# Editing a nanobody against the KH domain of Era

The target is the KH type-2 domain of the GTPase Era from Ehrlichia ruminantium.

Target sequence: LRHELPYSLSVVTELVEEKEDNSLIIKQVIYVTKGSHKTIILGKKGEMVKKISMESKSDLENILQVKVHLFLFVKVRE

Starting nanobody, numbered sequentially along the chain: EVQLVESGGGVVQPGGSLRLSCVASRIPSSLFVAAWYRQTPGNQRDWLATIAGSRFRNYADSVKGRFTVSRDNAKNTVYLQMNSLRPEDTALYYCRDILGNYWGQGTLVTVSS

All structures and effects on binding described here come from computational prediction, not from laboratory measurement.

## L31G

Is predicted binding lower or higher after L31G? Lower, so the starting design remains the parent, the design on which the next edits are made. The binder's L31, in CDR1, lies against target strand residues T13, E14 and L15. With glycine there, the mutant has no reliable pose. Removing the side chain probably leaves this strand uncovered and may loosen the loop.

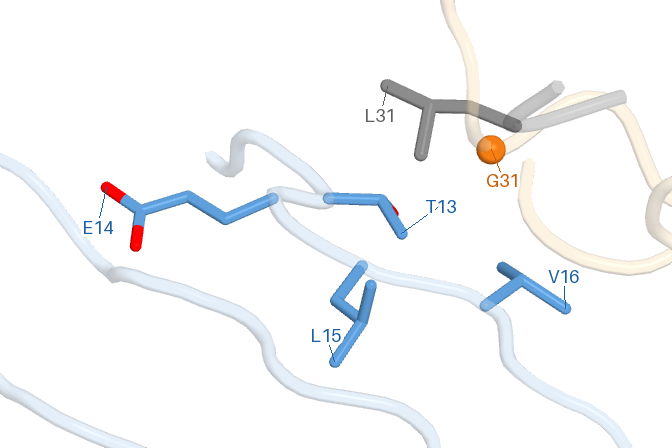
L31G near target T13, E14, L15 and V16, with the old side chain gray, the new one orange and target residues blue. The close-ups each come from a single predicted structure, whose polar contacts are dashed; only those that persist from model to model count as bonds in the text.

## S54Q

Does S54Q strengthen predicted binding? No, it stays about the same, and the parent is kept. Serine and glutamine at this CDR2 position both hydrogen-bond to target E18 through the backbone, which may explain the indifference. The binder's neighboring R55 loses its packing on E18 and its bond to the target's K19 backbone, at no evident cost.

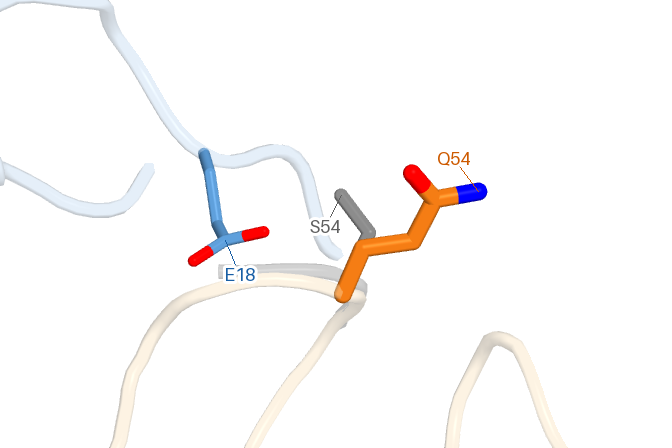
S54Q beside target E18.

## L31R/T50Y/S54V

Would the L31R/T50Y/S54V mutant outcompete the parent for the target? Plausibly not; they are predicted to be evenly matched, and the parent stays. The binder's R31 lets go of target L15 but still lies on T13 and E14, adding a hydrogen bond to the E14 backbone. Its long stem may partly substitute for leucine. In CDR2, Y50 packs and hydrogen-bonds with target L64, which threonine only grazed, while V54 keeps the backbone bond to E18. Gains and losses could be cancelling.

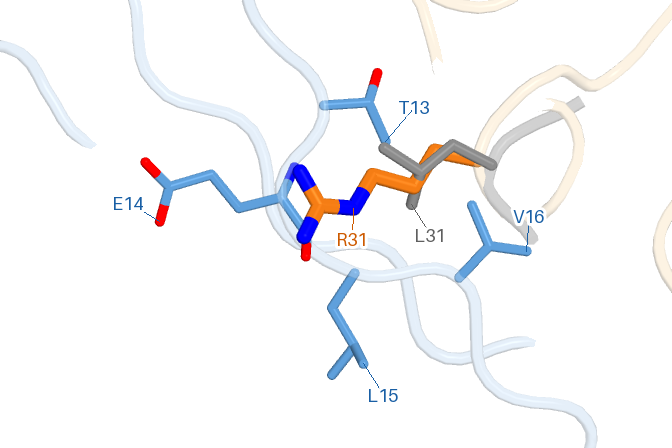
L31R beside target T13, E14, L15 and V16.

## A52V/R57K/I98G

Is modelled binding lower or higher after A52V/R57K/I98G? Lower, and the edits are dropped. The binder's I98, in CDR3, rests on target helix residues I63 and L64, which glycine can only brush. In CDR2, V52 gains packing on target E18 and L24, and neither arginine nor lysine at 57 makes steady contact. Uncovering the hydrophobic helix is a plausible cause, though the binder's R55 also loses its backbone bond to E18.

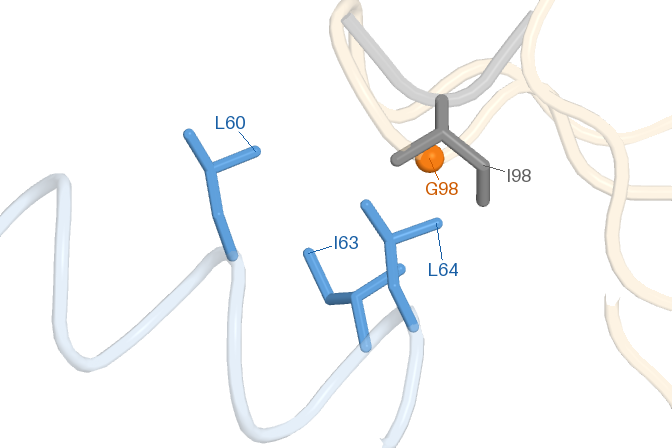
I98G beside target L60, I63 and L64.

## F56D/I98V/L99W

Does F56D/I98V/L99W strengthen predicted binding? No, it gets far weaker, so the parent stands. In the parent, F56 rests on target V66, I98 on I63 and L64, and L99 among T13, I26 and L60. The mutant has no dependable pose to inspect. Aspartate brings negative charge near target E18, valine shortens a hydrophobic contact, and tryptophan may be too bulky for leucine's place. Any of these could contribute.

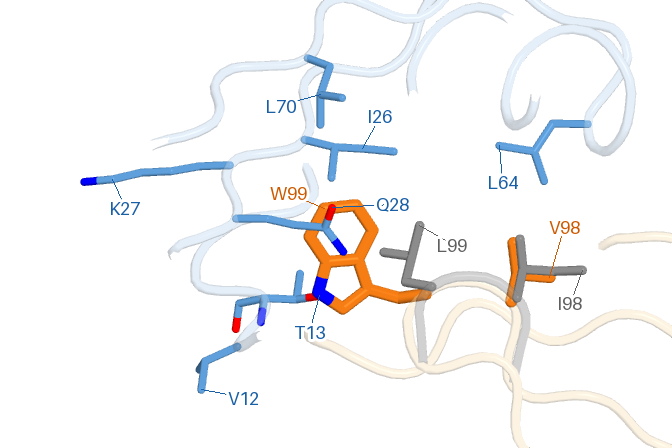
L99W and I98V, laid onto the parent's pose, with target V12, T13, I26, K27, Q28, L64 and L70.

## S30F/R55S/N58Q

Would S30F/R55S/N58Q outcompete the parent? No, it is predicted to lose by a wide margin and is discarded. The binder's S30 only grazed target V16, but R55 formed a salt bridge with E18 and bonded to the K19 backbone, while N58 bonded to the L64 backbone. Serine cannot match arginine's reach or charge, and glutamine may misplace the amide. With no trustworthy pose for the mutant, these remain guesses.

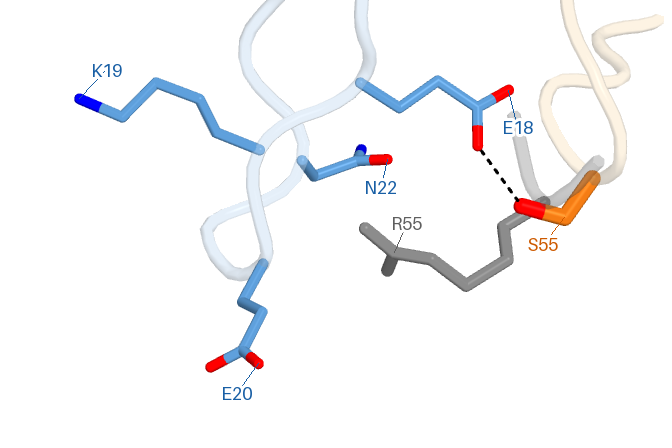
R55S beside target E18, K19, E20 and N22.

## S54K

Is predicted binding lower or higher after S54K? Neither; it is essentially the same, and the parent is unchanged. Lysine keeps serine's backbone bond to target E18 but forms no salt bridge. Placing a positive charge near an acidic residue does not ensure that they pair.

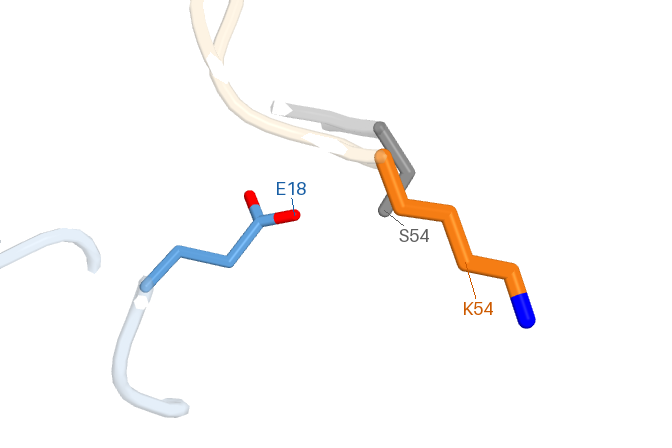
S54K beside target E18.

## S54Q/F56V/I98T

Does S54Q/F56V/I98T strengthen predicted binding? Yes, greatly, and this mutant becomes the parent. The binder's Q54 and V56 keep their backbone bonds to target E18. Valine leaves target V66, where phenylalanine sat, and settles against E18, N22 and L24. T98 still covers target I63 and L64, so a smaller, partly polar side chain can serve there.

Elsewhere, the binder's framework W47 meets target Q65, and T50 packs on L64 and bonds to its backbone. These gains come even as R55 gives up its salt bridge and L99 leaves target L60. The smaller side chains may let the binder seat better. S54Q alone was neutral, which points toward the other edits or the combination, without singling one out.

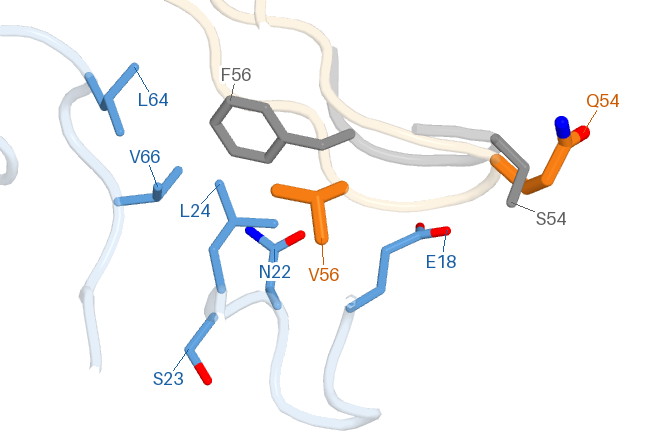
F56V and S54Q with target E18, N22, S23, L24, L64 and V66.

## V56I

Would the V56I mutant outcompete this parent? No, it would be expected to lose, so valine stays. Isoleucine keeps contact with target L24 and reaches V66, but abandons E18 and N22, including the backbone bond. The binder's W47 leaves target Q65, and T50 loses its bond to L64. One extra carbon seems enough to disturb the seating.

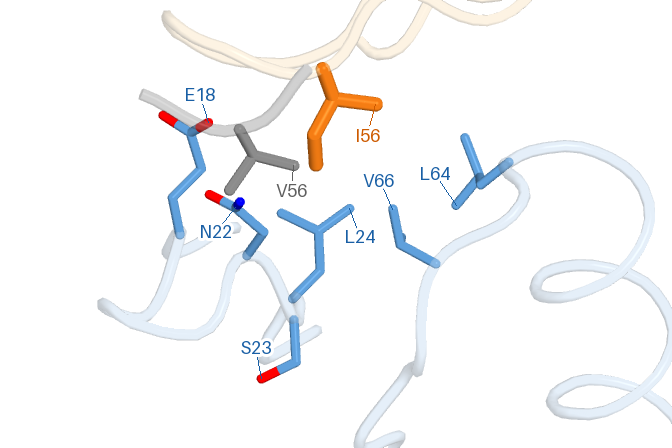
V56I with target E18, N22, S23, L24, L64 and V66.

## G53R

Is modelled binding lower or higher after G53R? Higher, and the edit joins the parent. Glycine at this CDR2 position hardly met target E18, whereas R53 hydrogen-bonds to it through the backbone. The binder's A52 and Q54 now pack on E18 and R55 bonds to the target's E20 backbone, while V56 gives up its bond to E18. R53 forms no salt bridge, so the benefit may come from reshaping the loop or restraining a flexible glycine site.

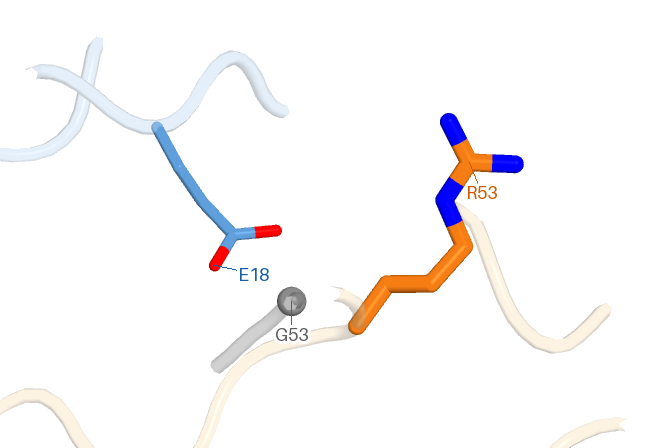
G53R beside target E18.

## N101K

Does N101K strengthen predicted binding? No, it gets weaker, and asparagine is retained. The binder's N101, in CDR3, had no steady contact, while lysine forms a salt bridge with target D59 and packs on I63. Over in CDR2, however, Q54 stops packing on target E18 and R55 loses its bonds to E20 and N22. The new contacts may come at the expense of a more valuable grip.

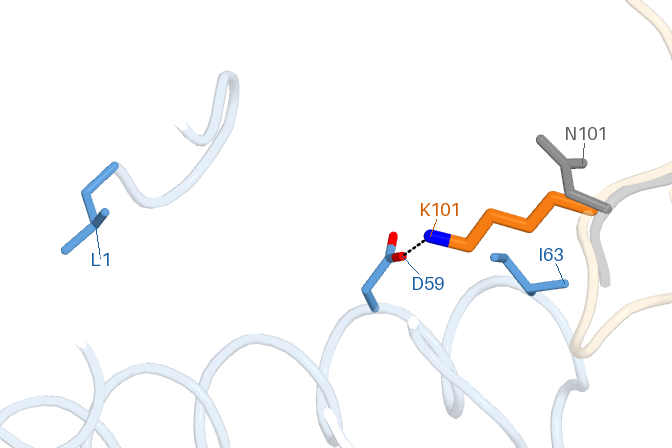
N101K with target L1, D59 and I63.

## S30D/R57M/G100A

Would S30D/R57M/G100A outcompete the parent? No, it is predicted to fall far behind and is set aside. The binder's R57, idle in the starting design, is deeply engaged in this parent. It packs on target E18, N22 and L24, forms a salt bridge with E18, and bonds to the K19 and N22 backbones. Methionine packs more widely but loses the salt bridge and the K19 bond, and a new bridge from the binder's R53 to E18 does not rescue the mutant. D30 and A100 make little or no contact, so R57M is the leading suspect, although those edits could affect loop shape.

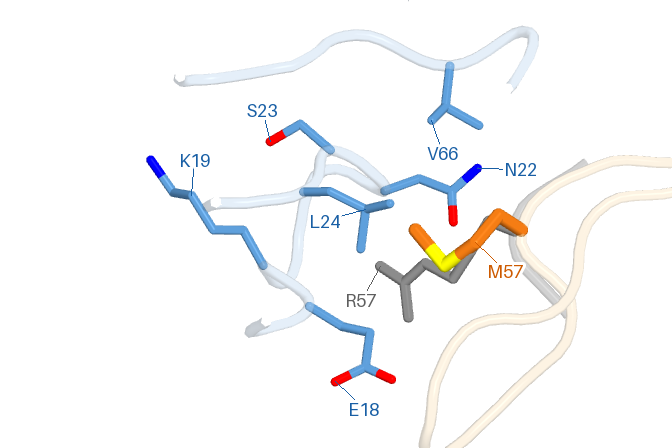
R57M with target E18, K19, N22, S23, L24 and V66.

## Q54K/V56H/R96H

Is predicted binding lower or higher after Q54K/V56H/R96H? Much lower, so the parent holds. The binder's K54 touches target E18 just as glutamine did. H56 rests on target V66, where valine had only skimmed N22, and H96 in CDR3 loses arginine's packing on I63. The binder shifts, giving up the W47 contact with target Q65 and the T50 bond to L64. This echoes V56I and suggests crowding at 56, but the change at 96 may matter too.

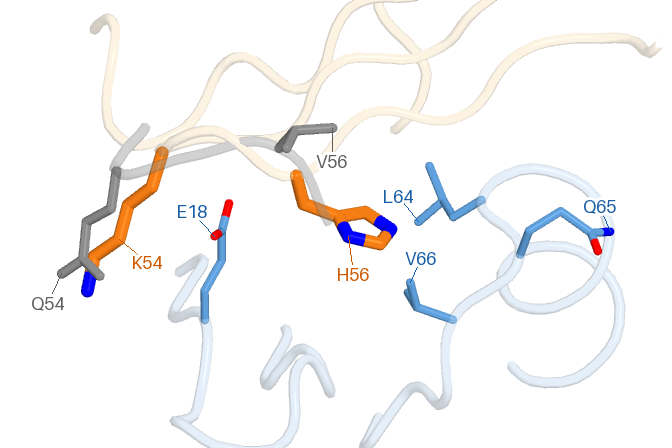
V56H and Q54K with target E18, L64, Q65 and V66.

## A52Y

Does A52Y strengthen modelled binding? No, it weakens it sharply, and alanine stays. The binder's A52 fits against target E18, while tyrosine lies on V16 and L24 in a displaced pose. The binder's V33 leaves target V16, W47 leaves Q65, and T50 loses its bond to L64. The ring probably needs more room than the parent's arrangement offers.

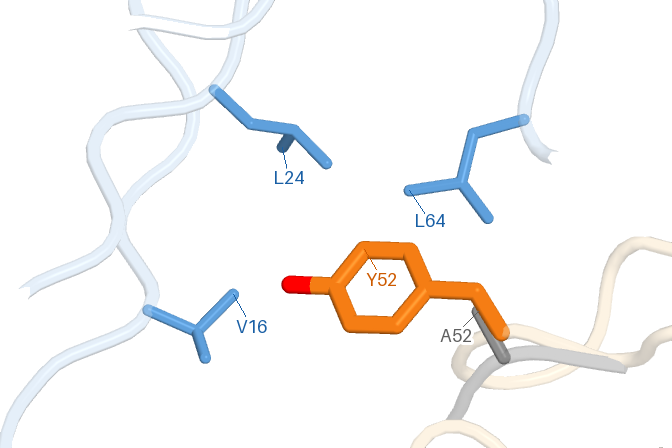
A52Y with target V16, L24 and L64, the old binder laid onto the new pose.

## A52V/R53G/R57K

Would A52V/R53G/R57K outcompete the parent? No, it would be expected to lose badly, and none of the edits is kept. The binder's V52 trades target E18 for L24, G53 loses the backbone bond to E18, and K57 holds none of arginine's contacts. The pose moves, pulling the binder's W47 and T50 off target Q65 and L64. Lysine keeps the charge but lacks arginine's broad hydrogen-bonding group. Still, this mutant also undoes the favorable G53R, so the blame cannot be apportioned.

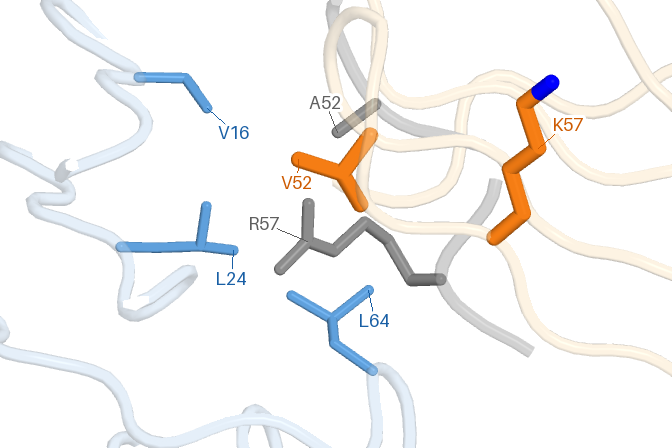
R57K and A52V with target V16, L24 and L64, the old binder laid onto the new pose.

## R57M/R96S/G100A

Is predicted binding lower or higher after R57M/R96S/G100A? Far lower, leaving the parent in place. The binder's M57 again packs widely without the salt bridge to target E18 or the bond to K19. S96 loses contact with target I63, A100 makes no steady contact, and R55 loses bonds to E18, E20 and N22. The repeated result casts suspicion on R57M, but both methionine mutants also carry G100A.

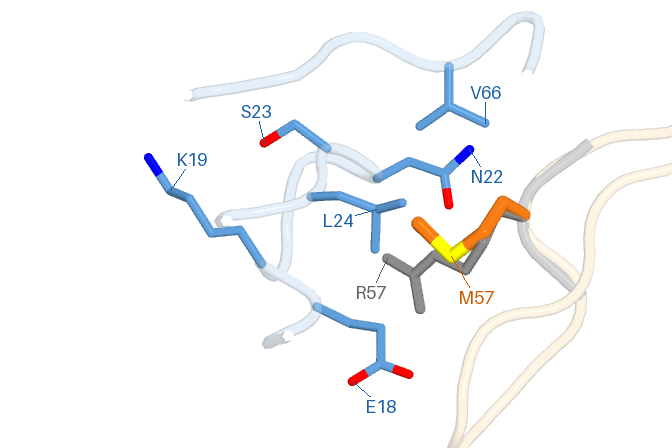
R57M with target E18, K19, N22, S23, L24 and V66.

## What the target wants from a binder

The best design carries G53R/S54Q/F56V/I98T. It has a confidently modelled interface and is predicted to bind far better than the starting nanobody.

Final sequence: EVQLVESGGGVVQPGGSLRLSCVASRIPSSLFVAAWYRQTPGNQRDWLATIARQRVRNYADSVKGRFTVSRDNAKNTVYLQMNSLRPEDTALYYCRDTLGNYWGQGTLVTVSS

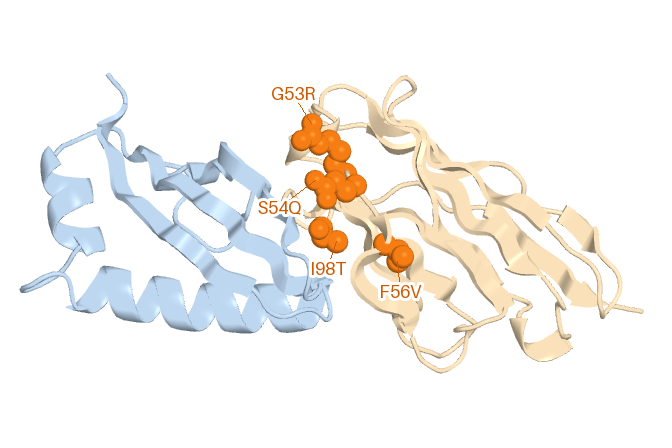
The final complex, with the target pale blue, the binder pale orange and side chains that differ from the start as orange spheres.

The predictions favor a CDR2 wrapped around target E18 and the adjoining K19, E20 and N22. Binder positions 53 to 55 supply backbone hydrogen bonds, with arginine preferred to glycine at 53 and a range of side chains tolerated at 54. R55 adds polar contacts, and R57 combines packing, hydrogen bonds and the salt bridge. Small side chains suit this loop at 52 (alanine) and 56 (valine).

Around the end of the target's helix, the favored arrangement has binder R96 and T98 on I63, T98 and T50 on L64, and W47 and N58 at Q65. The binder's hydrophobic L31, V33 and L99 cover target strand residues T13, L15, V16 and I26.

The predictions argue against glycine at binder position 31 and added bulk at 52 or 56. Less certainly, since the edits came in groups, they disfavor glycine at 98 and replacing the arginines at 55, 57 or 96. They also discourage gaining a contact, even a salt bridge like that from K101, at the cost of the hold around target E18 or L64.